Designing a minibinder against a darcynin homolog

The target was a darcynin homolog from Granulibacter bethesdensis, possibly a single domain of it: MQRTYTVTIPSFEPALTVFMLVKTSPEWLGFPVERRFALLEEQFTPILRKHAAHVTLRFFDVEFYATRVTDLWMWDARDHHSYQLLVEDLRETAFWDRYFEIVEILPGVENAYARNYGRPAINA

The starting design was a 90-residue minibinder: GGISEEDREEALELIDELEEAANEALETGDFGDAPYKKIRDLISEIAEILREHPKMDAMAYYVLINLWMKPKREEIPARIAALRQEVENN

This is the structural model for those sequences.
């Protein structure tokens, strides 16, 4: 299997990007690293695969710059319904508010400010 | 575009139902499986009506986020009130 660490770009145009700000729990940190990756592959990755046509994840380690949260899960979704269906699966796993505490959920619409004023994206 | 009068009336009826269900859950402290699903499904119906109106659609999903984040559930009534006002004014 090719190891990838390239940026995942969605194959669809997302209407919604949701940022989940999360913090690893003592239970998660207590697992050996191999067990952590096994749990991800057994419980988390199958959900990502199931919803991949409608939702993609970018998983960021942020603990080097923040004390309130340790990770950011950036979800690009086709629409709110697609995101909701992913969350319904995810919330039935230990990754929802147990291995990682859900500190904040911030939904966003990319470049909505610039779009409201008919201007180019505030980026590049 | 604003929302059609028919869609506004339908959304406002669902918002009334949502407010009633959310207030009952808050008063009883019961967000178990049945109350949760009722509230979630009402939010989803409202969002579907409002899907072509990004601000109002997003506001419906803010209610759902508050439902998911247990410490923020007491903010649900204020989120519903804001959504109702936006629907009434558009």
């Amino acid at each position: 299997m090719q190891r990838t660490y390239t940026v995942t770009i969605p194959s669809f145009e997302p209407a919604l990007t949701v940022f989940m700000l999360v913090k690893t729990s003592p239970e998660w940190l207590g697992f050996p690293v191999e067990r952590r990756f096994a749990l991800l592959e057994e419980q988390f990755t199958p959900i990502l695969r199931k919803h991949a046509a409608h939702v993609t994840l970018r998983f960021f380690d942020v603990e080097f710059y923040a004390t309130r949260v340790t990770d950011l899960w950036m979800w690009d979704a086709r629409d709110h319904h697609s995101y909701q269906l992913l969350v319904e699966d995810l919330r039935e796993t230990a990754f929802w508010d147990r291995y990682f505490e859900i500190v904040e959920i911030l939904p966003g619409v990319e470049n909505a400010y610039a779009r409201n004023y008919g201007r180019p994206a505030i980026n590049a | 575009g604003g929302i059609s009068e028919e869609d506004r009336e339908e959304a406002l009826e669902l918002i009334d139902e949502l407010e009633e269900a959310a207030n009952e859950a808050l008063e009883t402290g019961d967000f178990g499986d049945a109350p949760y699903k009722k509230i979630r499904d009402l939010i989803s119906e409202i969002a579907e009506i409002l899907r072509e109106h990004p601000k109002m659609d997003a506001m419906a999903y803010y209610v759902l986020i508050n439902l998911w984040m247990k410490p923020k559930r007491e903010e649900i009534p204020a989120r519903i009130a804001a959504l109702r006002q936006e629907v009434e004014n558009n």

The site spanned a helical stretch of the target, from H80 to R91, the loop residue W96, and a strand carrying E104, I105 and P107. It mixed nonpolar surface with polar and charged side chains. The binder met it with helix 2, helix 3 and the following loop. All structures and binding effects described here were predicted by computation, and none was measured.

Each variant was made from the parent sequence, meaning the best design up to that point. Residues below belong to the binder unless assigned to the target.

The first variant combined Y62->F and K72->R. Y62 lay against target P107, while K72 had no lasting partner. Predicted affinity fell, and the complex could not be modelled reliably. Both mutations were conservative, one removing a hydroxyl and the other preserving a positive charge, and the contacts did not explain the loss.

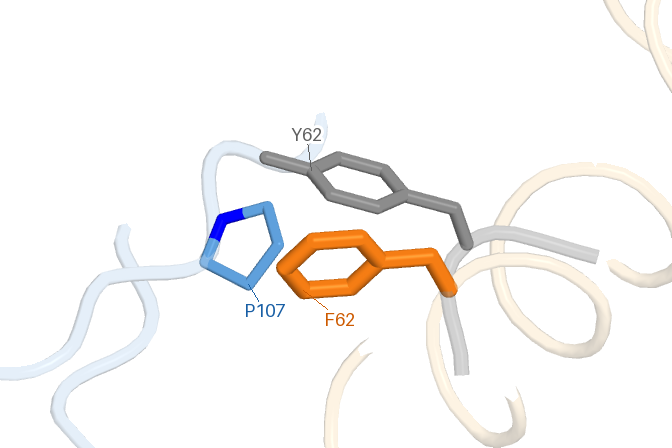
Y62->F beside target P107, with the old side chain in gray, the new one in orange and target residues in blue. Dashes in these pictures mark polar contacts in a single prediction; the text follows the consensus of the predictions, so the two can differ.

The next variant carried E9->A, D33->E and K55->R, in helices 1, 2 and 3 respectively. None of the original residues touched the target consistently. It probably underperformed in silico, and its placement on the target was uncertain. Any cost was presumably indirect, perhaps through the binder's fold or surface charge.

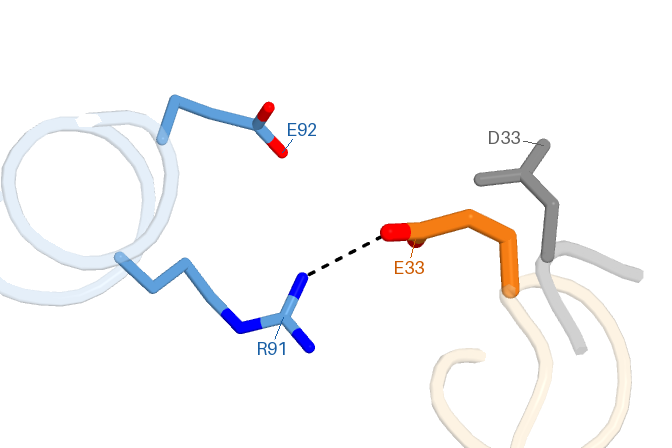
D33->E with target R91 and E92.

Y61->T and L64->Q altered helix 3, where Y61 rested on target H80 and L64 on target Q84. The variant came out behind in the prediction, with no dependable binding geometry. Trading an aromatic ring and a leucine for polar side chains may have removed useful packing, though their effects could not be separated.

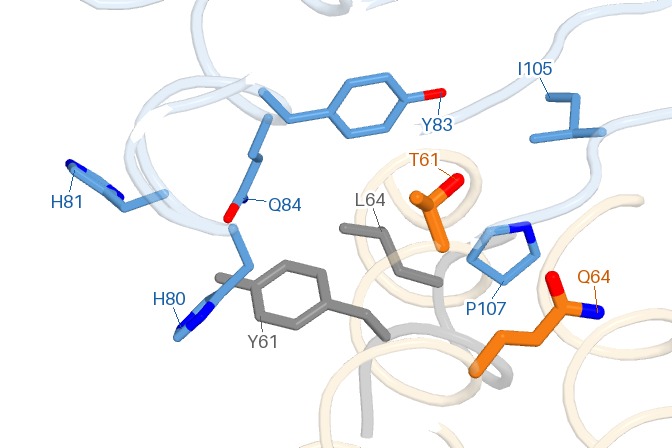
Y61->T and L64->Q among target H80, H81, Y83, Q84, I105 and P107.

Y36->E was paired with M69->K. Y36 hydrogen-bonded to target E88 and lay along target E88 and R91, while M69 covered target E104 and I105. Predicted affinity dropped, and no trustworthy complex emerged. A glutamate might have been repelled by target E88, and a charged lysine might have suited target I105 poorly.

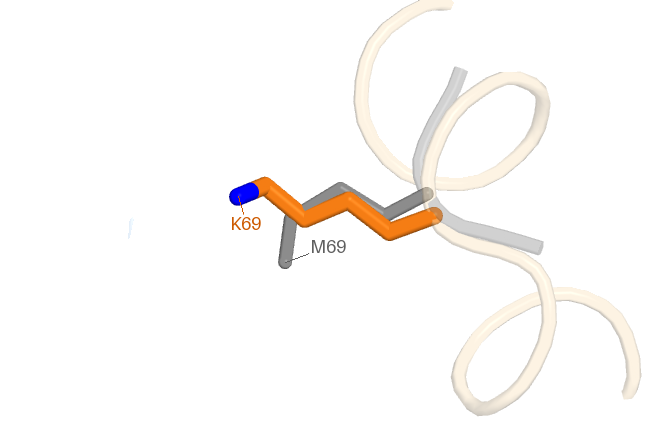
M69->K, with the old binder overlaid on the new pose and no target residue near enough to draw.

Y61->H and Y62->W exchanged the tyrosines touching target H80 and P107, respectively, for other aromatic residues. This variant underperformed in silico and could not be placed with confidence. Aromatic character alone was apparently insufficient, so ring size or shape may have mattered at one or both positions.

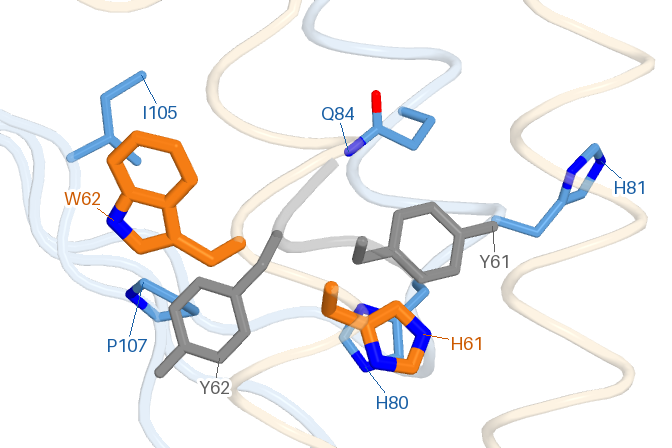
Y61->H and Y62->W with target H80, H81, Q84, I105 and P107.

I65->R came with K72->N. I65 sat against target I105 and P107, whereas K72 made no regular contact. The prediction put the variant behind the parent sequence, still the starting design, and left its contacts unresolved. A long, charged arginine was plausibly a poor match for that nonpolar patch.

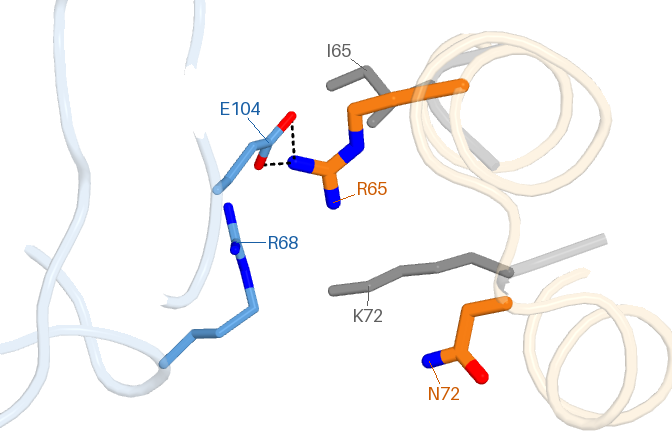
I65->R and K72->N near target R68 and E104, with the old binder overlaid on the new pose.

Another variant combined I3->L, S44->V and P71->K. Of the original residues, only S44 engaged the target, through a hydrogen bond to target Q84. Predicted affinity rose, and all three mutations entered the parent sequence. Neither L3 nor V44 held a contact, but K71 formed a salt bridge from its loop to target E101. That charge pair was a likely contributor, although it was not tested alone. The serine's hydrogen bond appeared dispensable in this combination.

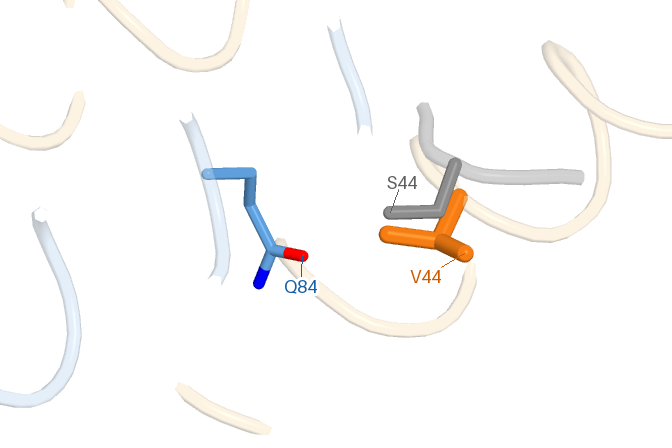
S44->V beside target Q84.

A58->Y, Y61->H and K71->H followed. A58 only grazed target H80, Y61 now spread across target H80, H81 and Q84, and K71 paired with target E101. The variant probably came out behind in the prediction. Y58 reached target H80 and P107, but H61 retained only target H80. H71 gave up the salt bridge, instead touching target V103 and hydrogen-bonding to its backbone, and R73 no longer sat near the like charge of target R91. The lost charge pair and narrower packing at position 61 may have outweighed these gains.

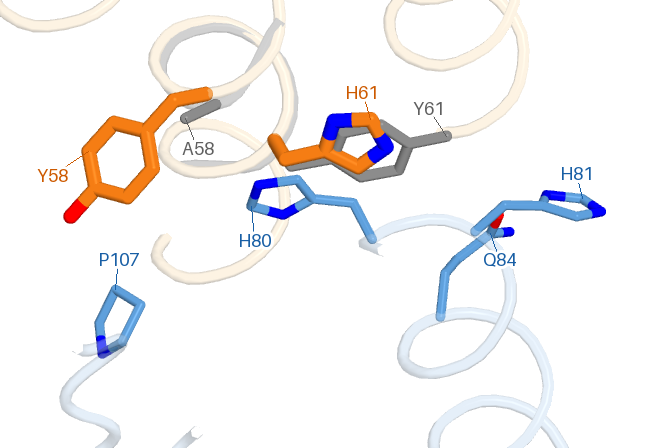
Y61->H and A58->Y with target H80, H81, Q84 and P107.

Y61->W and W68->M changed two large residues of helix 3. Y61 contacted target H80, H81 and Q84, while W68 nestled among target Y83, Q84, V87 and W96. Predicted affinity fell sharply, leaving no reliable model of the complex. A flexible methionine probably could not replace the broad tryptophan ring in that largely nonpolar patch, though added bulk at position 61 could also have contributed.

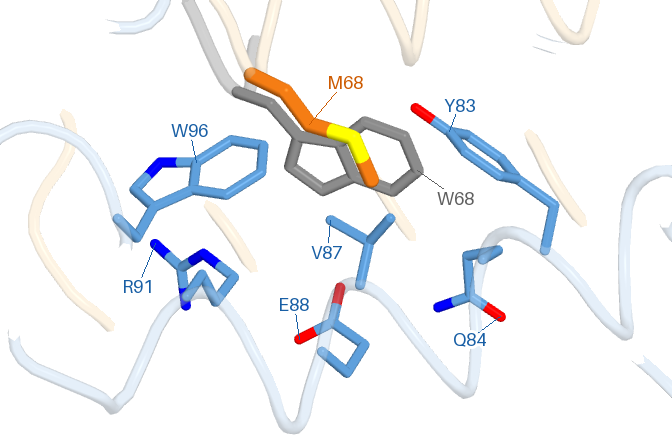
W68->M among target Y83, Q84, V87, E88, R91 and W96.

D33->E and K55->R then appeared without E9->A. Neither original residue had a persistent partner on the target. The variant outperformed the parent sequence in silico, and both mutations were kept. The new side chains preserved their charges and also stayed free of the target, so contacts offered no explanation. The contrast with the earlier variant could have reflected either the absence of E9->A or the changed parent sequence.

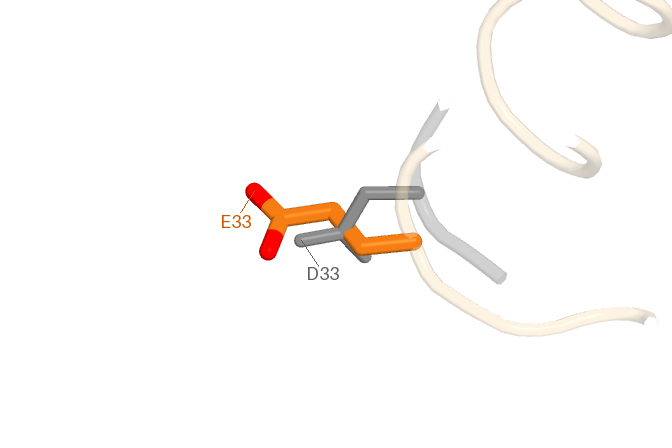
D33->E, with no target residue near enough to draw.

Y36->E and W68->D put acids in place of the tyrosine on target E88 and R91 and the tryptophan on target Y83, Q84, V87 and W96. The variant came out far behind in the prediction, without a credible bound arrangement. The likely costs were lost aromatic packing and added negative charge near both nonpolar surface and target E88.

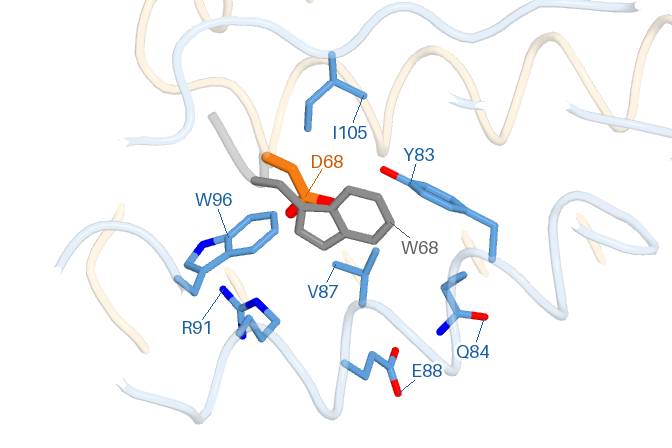
W68->D with target Y83, Q84, V87, E88, R91, W96 and I105.

L64->S and I65->V shortened the leucine touching target Q84 and the isoleucine touching target I105 and P107. There was a large fall in predicted affinity. S64 hydrogen-bonded to target Q84, and V65 kept the isoleucine's partners. Nearby, W68 gained a hydrogen bond to target E88 but lost contact with target W96. The new hydrogen bonds apparently did not compensate for reduced nonpolar bulk, perhaps because polar groups must shed water to form them.

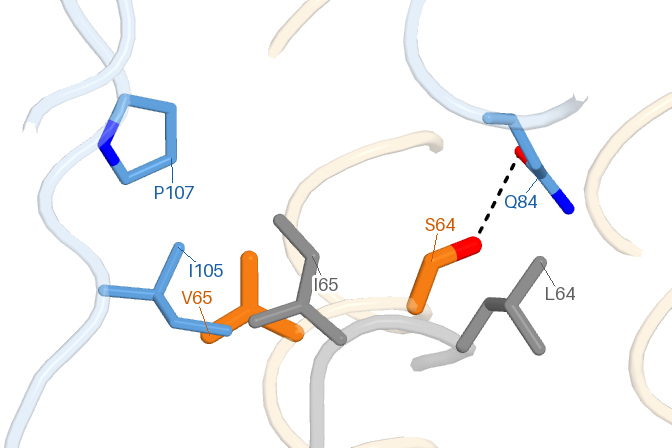
I65->V and L64->S with target Q84, I105 and P107.

Y36->Q and Y62->W replaced the tyrosine on target E88 and R91 and the tyrosine on target P107. In silico, the variant underperformed by a wide margin, and its interface could not be established. Glutamine is neutral, so added charge was not the cause here. Loss of the ring at position 36, crowding at position 62, or both could have been responsible.

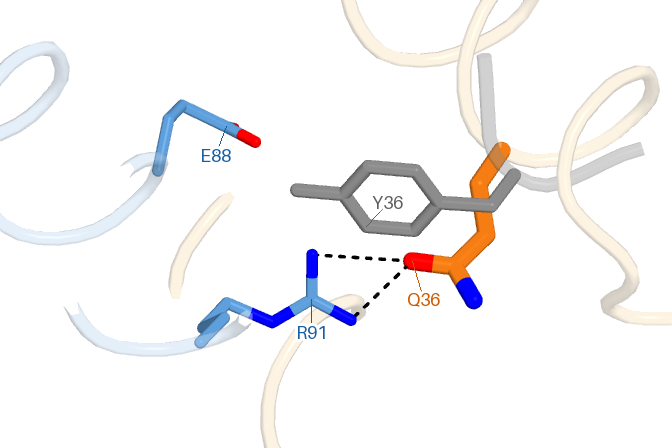
Y36->Q beside target E88 and R91.

G2->F, I65->T and E88->R were made together, this E88 being the binder's own, in helix 4. Only I65 had regular partners, target I105 and P107. Predicted affinity was essentially unchanged, and the parent sequence was retained. T65 touched only target I105, while F2 and R88 stayed out of the interface. W68 again exchanged its contact with target W96 for a hydrogen bond to target E88. Since both that shift and a smaller branched residue at position 65 were tolerated here, L64->S became the likelier cause of the loss seen when it accompanied I65->V.

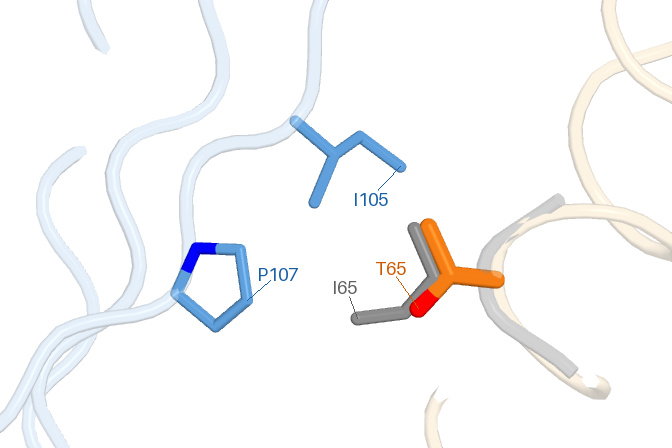
I65->T beside target I105 and P107.

D57->K was combined with M69->I. D57 just brushed target H80, and M69 lay over target E104 and I105. The variant came out behind in the prediction. K57 packed against target E13 and formed a salt bridge with it, and I69 kept the methionine's partners. However, Y61 lost target H81 and Q84, and L64 also parted from target Q84. The mutations may have shifted helix 3, sacrificing packing worth more than the new charge pair.

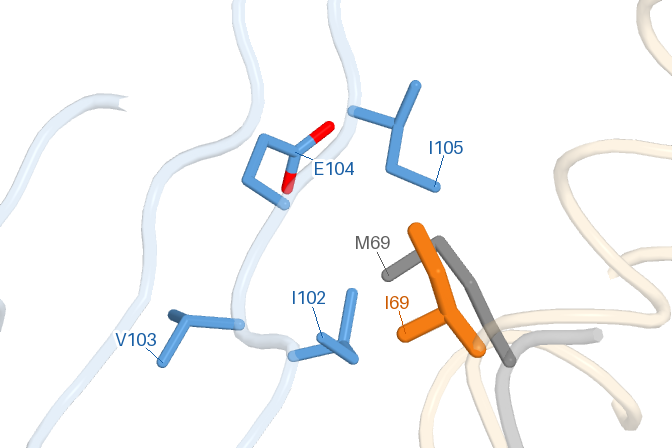
M69->I with target I102, V103, E104 and I105.

Y36->E, R40->K and A58->S all faced the helical part of the site. Y36 contacted target E88 and R91, R40 lay against target E88 in a salt bridge, and A58 now rested on target H80. Predicted affinity fell. Each new residue found a polar partner: E36 paired with target R91, K40 with target E88, and S58 hydrogen-bonded to target H80. W68 also reached target R91, and K71 reached target V103 and the backbone of target I102. Yet packing against target E88 disappeared at positions 36 and 40, and Y61 lost target H81 and Q84. Once more, added polar contacts seemed a poor exchange for established packing.

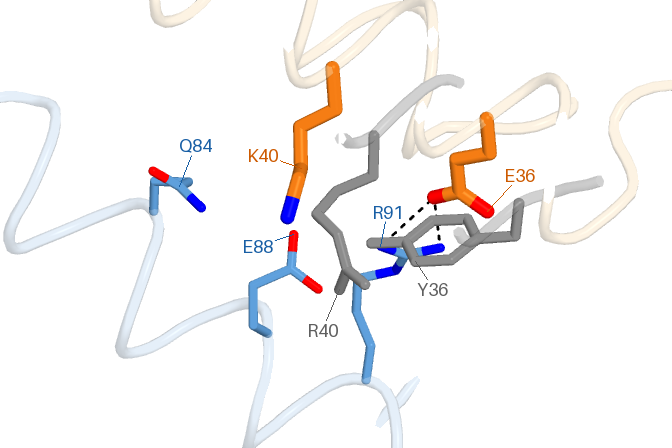
Y36->E and R40->K with target Q84, E88 and R91.

E52->D and M69->Q changed two loop residues. E52 had no stable contact with the target, while M69 covered target E104 and I105. Predicted affinity rose greatly, and both mutations joined the parent sequence. D52 remained outside the interface, whereas Q69 preserved the methionine's packing and added a hydrogen bond to the backbone of target I105. Y62 also gained contact with target H80, and W68 with target I105. Glutamine has roughly the reach of methionine but ends in an amide, which suits an exposed strand backbone. Adding a bond without surrendering packing was the likely benefit, although a contribution from E52->D could not be excluded.

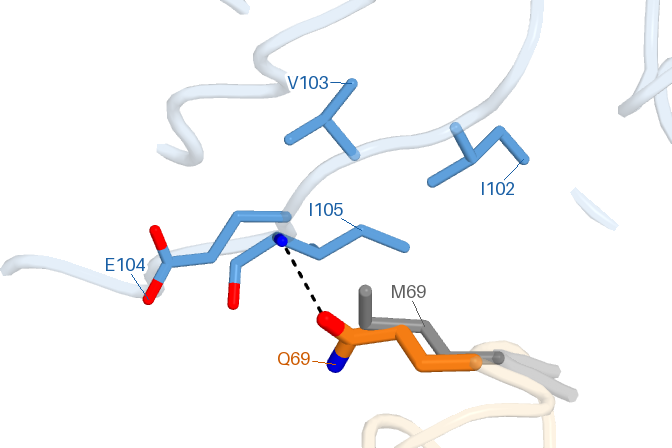
M69->Q with target I102, V103, E104 and I105.

That variant was the best design overall, with a confidently modelled interface and predicted affinity far above that of the start. It carried I3->L, D33->E, S44->V, E52->D, K55->R, M69->Q and P71->K, giving the sequence: GGLSEEDREEALELIDELEEAANEALETGDFGEAPYKKIRDLIVEIAEILRDHPRMDAMAYYVLINLWQKKKREEIPARIAALRQEVENN

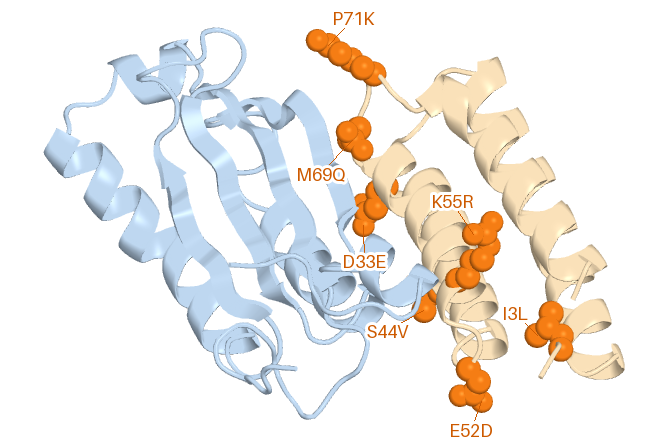
The whole final complex, with the target in pale blue, the binder in pale orange and side chains that differ from the start as orange spheres.

Against this target, the predictions favored a core of aromatic and nonpolar side chains on helix 3. W68 occupied the patch formed by target Y83, Q84, V87, W96 and I105. Y61 covered target H80, H81 and Q84, hydrogen-bonding to target H81, and Y62 bridged target H80 and P107. Leucine at position 64 supplied bulk against target Q84. Isoleucine at position 65 matched target I105 and P107, with threonine tolerated in one combination.

Around that core, the predictions favored long or aromatic side chains with polar ends: Y36 and R40 at target E88, glutamine at position 69 for the backbone of target I105, and lysines at positions 71 and 72 for salt bridges to target E101 and E104. They disfavored variants that replaced Y36, Y61, Y62 or W68, made position 64 polar, or put a charge at position 65, although each such mutation was tested alongside others. New hydrogen bonds and salt bridges accompanied higher predicted affinity when the existing packing survived, and did not when it was given up.